# Nanobody design against a nucleotidyltransferase domain-containing protein

The surface this nanobody covers on its target, a nucleotidyltransferase domain-containing protein, consists of a helix, a neighbouring strand and the loops around them. It mixes hydrophobic side chains with acidic ones. All structures and outcomes here are computed rather than measured, so any statement about binding is a prediction drawn from a modelled interface.

Target sequence: MMKEGTVDPEVLEEIIRRIVACSNPEKIVLFGSGARGEMGPASDIDLLVIKSGEFDAGSLTEEIYMNLIGIGKAVDIIVISSLDMERFRNSPYFIVYPALQQGREVYHAGEVST

Starting nanobody: QVQLVESGGGLVQPGGSLRLSCAASGSISRPIITGWYRQAPGEQRESVASMGSRGRIYYADSVKGRFTISRDNAKNTVALQMNSLKPEDTAVYYCHAVYYEYGLYRNYWGQGTQVTVSS

Predicted starting complex, target first:
Amino acid sequence: MMKEGTVDPEVLEEIIRRIVACSNPEKIVLFGSGARGEMGPASDIDLLVIKSGEFDAGSLTEEIYMNLIGIGKAVDIIVISSLDMERFRNSPYFIVYPALQQGREVYHAGEVST
Amino acid sequence: QVQLVESGGGLVQPGGSLRLSCAASGSISRPIITGWYRQAPGEQRESVASMGSRGRIYYADSVKGRFTISRDNAKNTVALQMNSLKPEDTAVYYCHAVYYEYGLYRNYWGQGTQVTVSS
């Protein structure tokens, strides 16, 4: 039985696997109530997906959402480029600033392969 | 700011039908994903049906063949036709959509509409 208030580790692992498979991101950050251990039954899983290189943000976001539909959980995805992350990571006006300051990294590319 | 408003919930007997509708306002674009989630008391919110901007449709196994999602782009609405309703379908149903706003794709949720399937 998993502890209440946290994301089920098996569910999180499958979500990460699907995101990595379709988007090959540099890293993924869990934020919001899931990162704080404060999830209630109505809480969404909040993930920031950071990707390097050139990509169409709209197409990538749609592809990620479509690949997560079968997971059966409500997951809120925000996609940003590594360039935008580095440009604005210390700006309080950047809309994802709280996630970058208070989130927990749950995936980083290169930890498994080259 | 996008606002999503659900309608069409209510009380229905087993085997009955309901049609949920979700009207979106405040958007200058179409959503890349739109759909329906539901939450029964004490349970986590789960996906029921979703539709992508390119036409891909997903249904939860528990509702396949009974529920149909549709979209009217001219009216900026998404609907869920629910047939052959069962007591297990009792839940608050939430409209969900993802829109491009201010440089990011952002999630929006409606307030929810109650569906109760009971004798």

Residues are numbered sequentially along each chain, without an antibody numbering scheme. At the start, all three binding loops (CDR1, CDR2 and CDR3) meet the target helix running from Ala57 to Met66. CDR3 also reaches target Asp76 on the strand and Ile95 in a loop, while the nanobody framework lies against the target loops around Asp44 and Ala74. Every swap is made in the nanobody, starting from the best design so far.

1. Q: What does p.Arg106Trp do in CDR3? A: The modelled interface deteriorates sharply, and the swap is dropped. Arg106 rests against target Ile95, whereas the tryptophan variant has no reliable placement on the target. A broad, rigid ring may not fit where a flexible chain does.

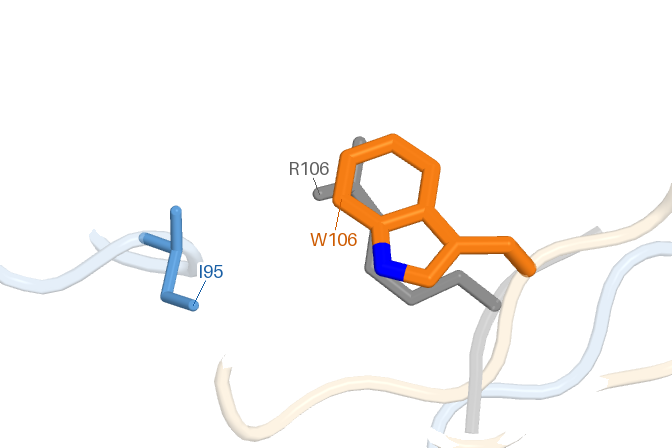
The p.Arg106Trp swap beside target Ile95, with the old side chain in gray, the new one in orange and the target in blue. In every panel, a dashed line is a polar contact in that particular model; the text follows the consensus of the predictions, so the two can differ.

2. Q: How does p.Gly52Val + p.Arg56Tyr fare in CDR2? A: The modelled interface deteriorates badly, so the starting design stays. Gly52 only grazes target Glu62 and Met66, and Arg56 leans on that same methionine. With both replaced, the position of the nanobody becomes uncertain. Crowding near the helix or loss of the arginine could be responsible, but this trial cannot separate them.

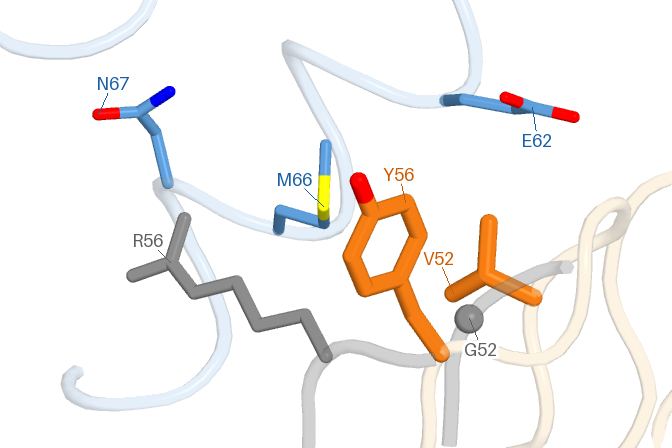
The p.Gly52Val + p.Arg56Tyr swaps with target Glu62, Met66 and Asn67.

3. Q: What follows from p.Ser50Asn in CDR2? A: The modelled interface holds level, and serine stays. Either side chain sits against target Ile69, in the loop after the helix. Asparagine's amide presumably has little to offer a hydrocarbon neighbour.

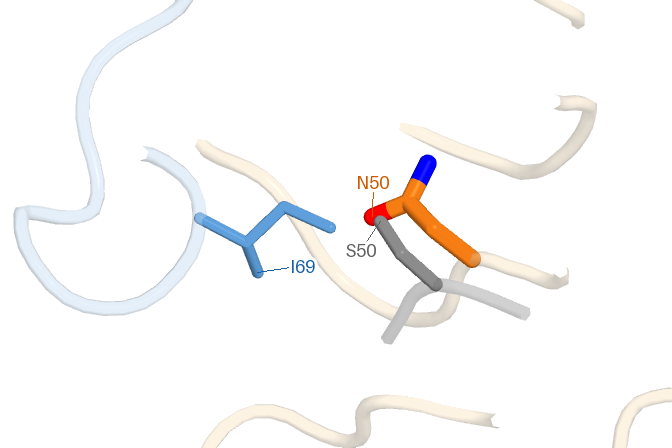
The p.Ser50Asn swap next to target Ile69.

4. Q: What about p.Arg56Val + p.Tyr105Leu, spanning CDR2 and CDR3? A: The pair is discarded because the modelled interface deteriorates severely. Beforehand, Arg56 covers target Met66 and Tyr105 lies along target Ala57, Gly58 and Thr61. Afterwards there is no dependable complex to inspect. Shorter, branched side chains may cover the helix less well, though neither swap can be blamed alone.

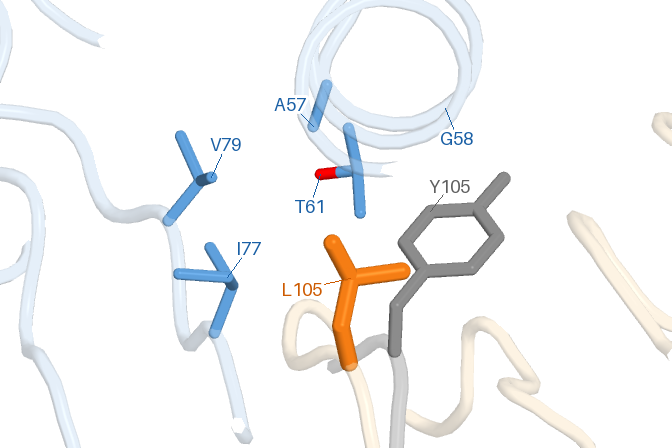
The p.Tyr105Leu swap with target Ala57, Gly58, Thr61, Ile77 and Val79.

5. Q: What happens with p.Tyr58Lys in CDR2? A: The modelled interface improves, making this the best design so far. Tyrosine contacts target Ile69 and Gly70, while lysine lies against target Met66 and Ile69. Elsewhere, nanobody Arg56 gains a salt bridge to target Glu63, and framework Glu46 meets target Gly72. Lysine's flexible stem may preserve hydrophobic contact while letting CDR2 settle against the acidic helix.

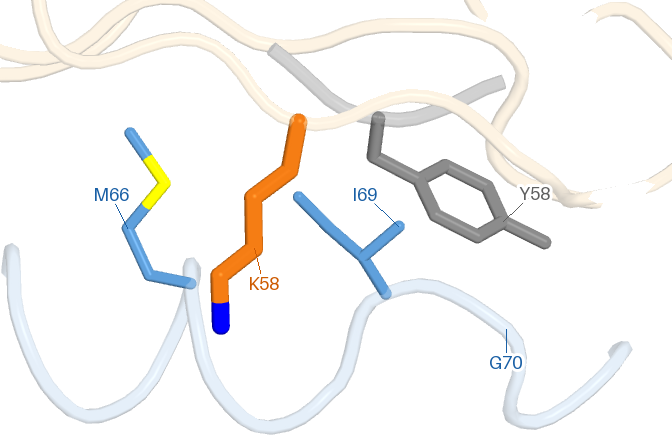
The p.Tyr58Lys swap among target Met66, Ile69 and Gly70.

6. Q: With Lys58 in place, what does p.Arg106Leu do in CDR3? A: It improves the modelled interface and is carried forward. Leucine keeps arginine's contact with target Ile95 and adds target Ile78 on the strand, while framework Trp109 comes to rest on target Asp76. A compact aliphatic side chain seems to suit these isoleucines better than either charged arginine or bulky tryptophan.

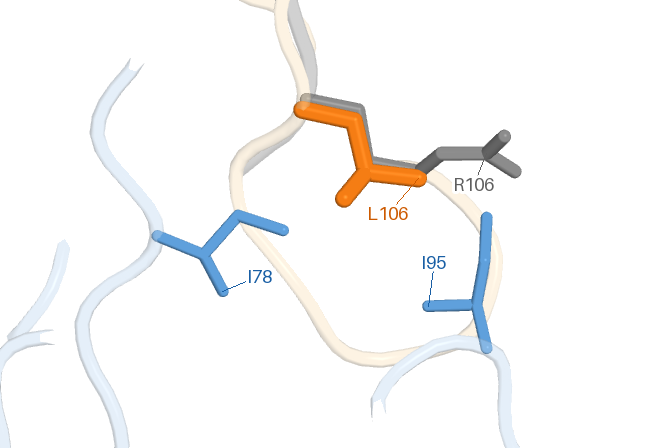
The p.Arg106Leu swap with target Ile78 and Ile95.

7. Q: How does the design respond to p.Ile33Leu in CDR1? A: The modelled interface is essentially unchanged, and isoleucine remains. Ile33 touches target Tyr65 and Met66, but leucine keeps only the tyrosine. Nanobody Ser50 picks up the methionine contact, which may offset the loss.

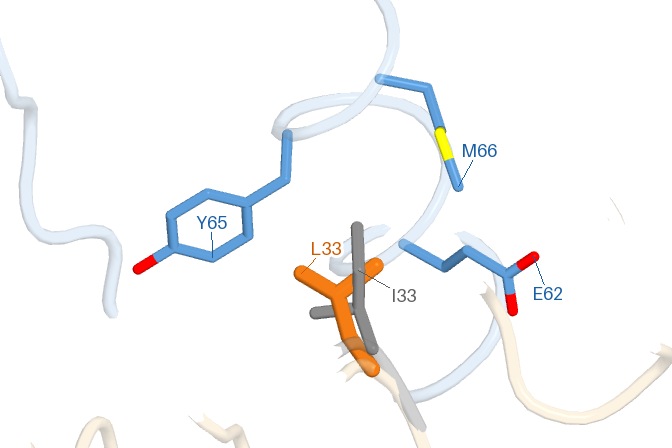
The p.Ile33Leu swap beside target Glu62, Tyr65 and Met66.

8. Q: What comes of p.Tyr102Gly in CDR3? A: The modelled interface stays about the same, and the swap is not kept. Neither residue makes a lasting contact with the target at this stage, which probably explains why removing a whole aromatic ring matters so little.

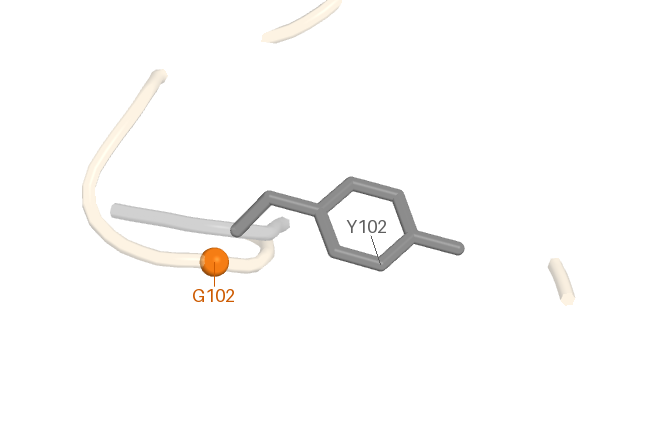
The p.Tyr102Gly swap, with no target residue near enough to draw.

9. Q: Where does p.Ile33Ala + p.Leu104Gly, in CDR1 and CDR3, lead? A: The modelled interface deteriorates steeply, and both swaps are dropped. Ile33 sits on target Tyr65 and Met66, while Leu104 skims a hydrophobic patch that includes target Ile78, Ile80 and Ile95. The trimmed variant cannot be placed with confidence. Lost hydrophobic cover is a plausible cause, as is a floppier CDR3, but each swap's share is unknown.

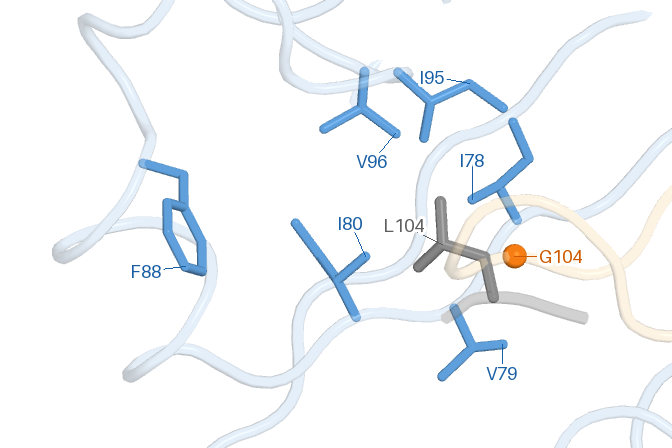
The p.Leu104Gly swap with target Ile78, Val79, Ile80, Phe88, Ile95 and Val96.

10. Q: What is the effect of p.Gly52Pro + p.Asn107Phe, in CDR2 and CDR3? A: Together they make the modelled interface deteriorate greatly, and neither is kept. Gly52 brushes target Glu62 and Met66. Asn107 lies against target Asp76 and hydrogen-bonds to target Tyr65 and the backbone of target Ile77. The variant has no well-defined binding position. Proline could distort its loop, or phenylalanine could overfill the space by the strand.

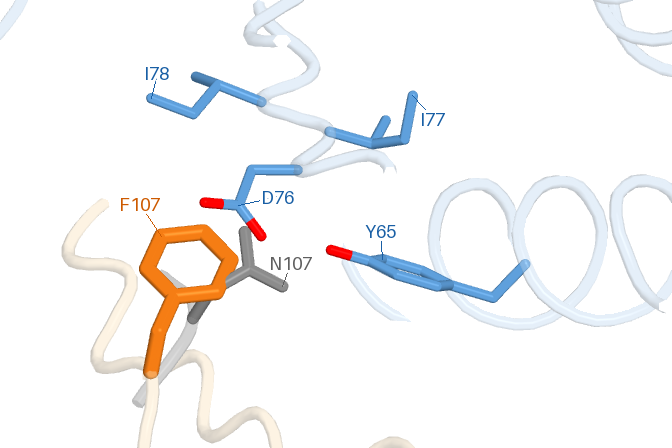
The p.Asn107Phe swap with target Tyr65, Asp76, Ile77 and Ile78.

11. Q: How does p.Ser50Thr compare in CDR2? A: It leaves the modelled interface about where it was, so serine stays. Threonine makes fuller contact with target Met66 and Ile69, and framework Gln39 hydrogen-bonds to the backbone of target Pro41. Meanwhile, nanobody Ile33 trades target Met66 for target Glu62. The contacts appear to be redistributed without a net benefit.

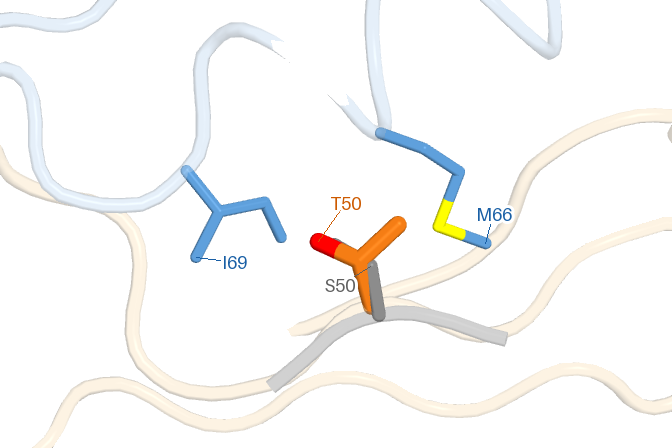
The p.Ser50Thr swap beside target Met66 and Ile69.

12. Q: What does p.Asn107Val do in CDR3? A: The modelled interface deteriorates sharply, and valine is rejected. It still touches target Asp76 but loses asparagine's hydrogen bonds to target Tyr65 and the target Ile77 backbone. Framework Trp109 also loses its packing and hydrogen bond with target Asp76, although nanobody Ser50 gains contact with target Met66. A branched, nonpolar group beside the aspartate may disturb this whole corner.

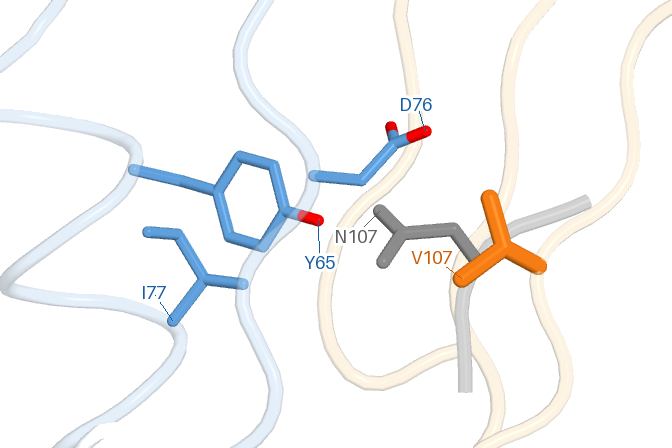
The p.Asn107Val swap with target Tyr65, Asp76 and Ile77.

13. Q: And p.Tyr105Glu, also in CDR3? A: The modelled interface deteriorates by a wide margin, so tyrosine stays. Its ring covers target Ala57, Gly58 and Thr61. Glutamate leaves the alanine and glycine, touches target Thr61 and Ile78, and hydrogen-bonds to that threonine and the target Val79 backbone. Nanobody Tyr100 moves onto the vacated patch. However, framework Arg45 loses its salt bridge to target Asp44, and nanobody Leu106 and Asn107 lose their packing on target Ile78 and Asp76, respectively. The new local bonds seem to come at the expense of the wider fit.

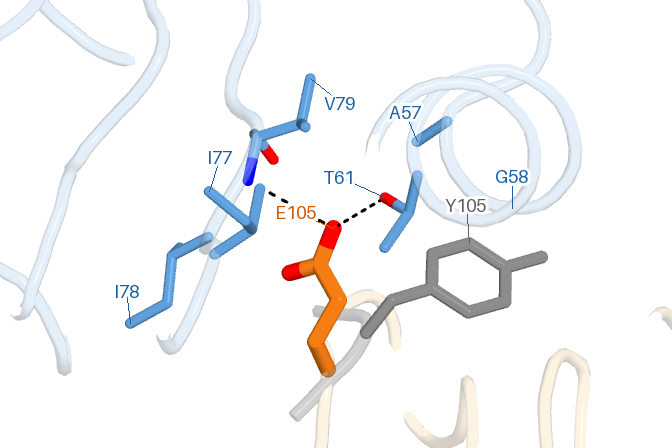
The p.Tyr105Glu swap with target Ala57, Gly58, Thr61, Ile77, Ile78 and Val79.

14. Q: What results from p.Glu101Arg + p.Asn107Gly in CDR3? A: The modelled interface improves, and both swaps join the best design so far. Position 101 has no persistent target contact before or after. Gly107 has none either, giving up asparagine's links to target Tyr65, Asp76 and Ile77, so the contacts do not explain the gain. Glycine might relax the loop, or arginine might complement the acidic surface from a distance, but neither is tested alone. The result also suggests that valine's problem at 107 goes beyond losing asparagine's hydrogen bonds.

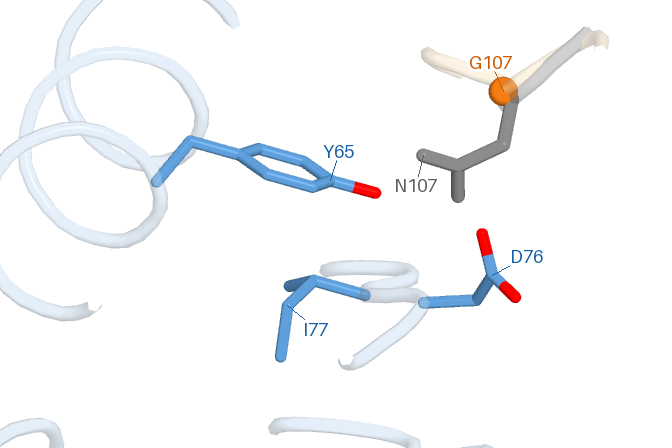
The p.Asn107Gly swap with target Tyr65, Asp76 and Ile77.

15. Q: How does p.Ser50Ile + p.Gly52Thr play out in CDR2? A: The modelled interface holds steady, and the pair is set aside. Glancing contacts become fuller ones, with Ile50 on target Met66 and Ile69 and Thr52 on target Glu62 and Met66. In exchange, nanobody Ile33 shifts from target Met66 to Glu62, and nanobody Ser53 loses its backbone hydrogen bond to that glutamate. Gains and losses may cancel. Position 52 can evidently accept a side chain, at least in this pairing.

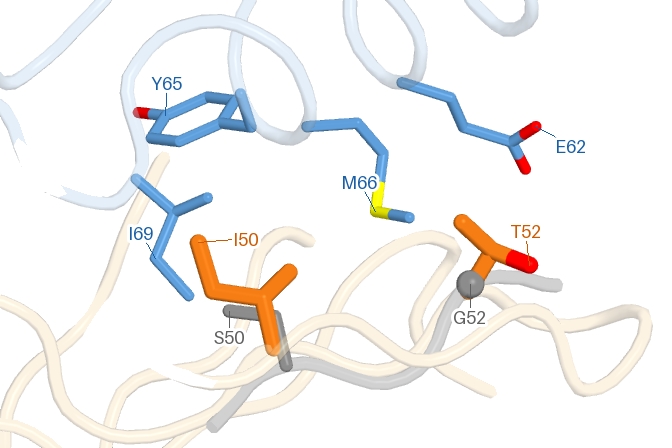
The p.Ser50Ile + p.Gly52Thr swaps with target Glu62, Tyr65, Met66 and Ile69.

16. Q: What does p.His96Glu + p.Val98Leu do in CDR3? A: The modelled interface deteriorates severely, and the original residues stay. His96 and Val98 both press against target Tyr65, and replacing them leaves no trustworthy arrangement of the complex. Glutamate might be repelled by nearby target Asp76, or leucine might crowd the tyrosine. Either or both could contribute.

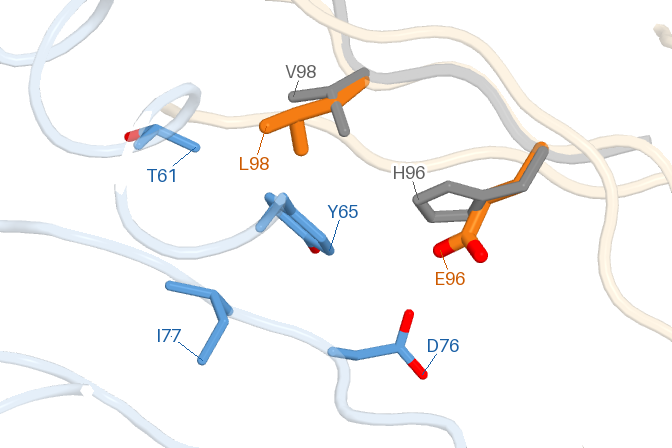
The p.His96Glu + p.Val98Leu variant laid onto the earlier design's pose, with target Thr61, Tyr65, Asp76 and Ile77.

17. Q: What happens with p.Ile32Leu in CDR1? A: There is no appreciable change in the modelled interface, and isoleucine is retained. Both isomers lie against target Gly58, Thr61 and Glu62, suggesting that this stretch of helix is indifferent to where the side chain branches.

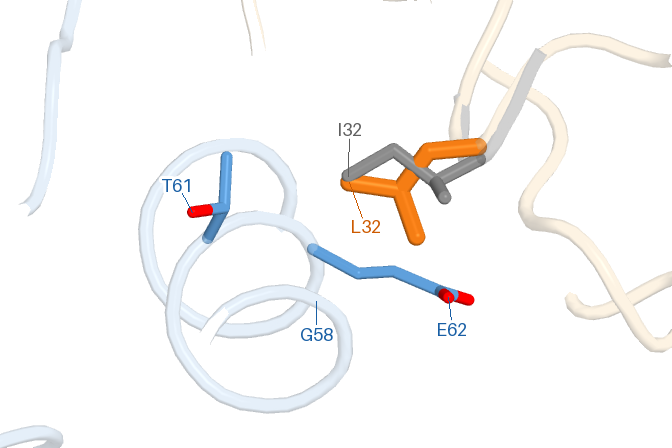
The p.Ile32Leu swap beside target Gly58, Thr61 and Glu62.

The best design overall comes from trial 14 and carries p.Tyr58Lys + p.Glu101Arg + p.Arg106Leu + p.Asn107Gly. Compared with the start, its modelled interface improves greatly, and the complex is predicted with confidence.

Final nanobody: QVQLVESGGGLVQPGGSLRLSCAASGSISRPIITGWYRQAPGEQRESVASMGSRGRIKYADSVKGRFTISRDNAKNTVALQMNSLKPEDTAVYYCHAVYYRYGLYLGYWGQGTQVTVSS

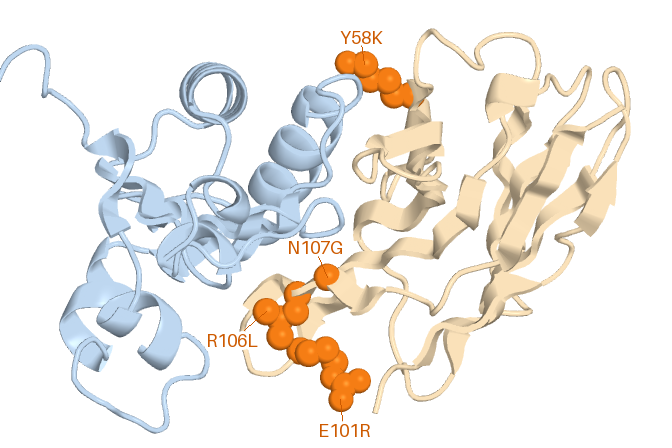
The whole final complex, with the target in pale blue, the nanobody in pale orange and the side chains that differ from the start as orange spheres.

For this target, the predictions favor a binder that covers the helix with mostly hydrophobic side chains. Nanobody Tyr105 and Ile32 lie around target Gly58 and Thr61, while nanobody Ile33, His96 and Val98 gather around target Tyr65. Leucine serves about as well at 32 or 33. In CDR2, they favor long, positive side chains: Arg56 pairs with target Glu63, and Lys58 lies on target Ile69 and ends up hydrogen-bonded to the target Met66 backbone. Nearby, the small, polar nanobody Ser53 hydrogen-bonds to target Glu62.

Towards the strand, the predictions favor a compact aliphatic residue at nanobody position 106, facing target Ile78, along with the pairing of Arg101 and Gly107. Nanobody Tyr102 and Leu104 cover target Ile95 in the final model. The framework takes part too, with Arg45 forming a salt bridge to target Asp44 and Trp109 resting on target Ala74 and Asp76.

The predictions disfavor tryptophan at nanobody position 106, valine at 107 and glutamate at 105. Evidence from pairs alone also cautions against replacing Arg56, trimming Ile33 and Leu104 together, combining Pro52 with Phe107, or combining Glu96 with Leu98. Extra bulk at position 50 brings no predicted gain, and a new local contact is best judged by what happens to the rest of the modelled interface.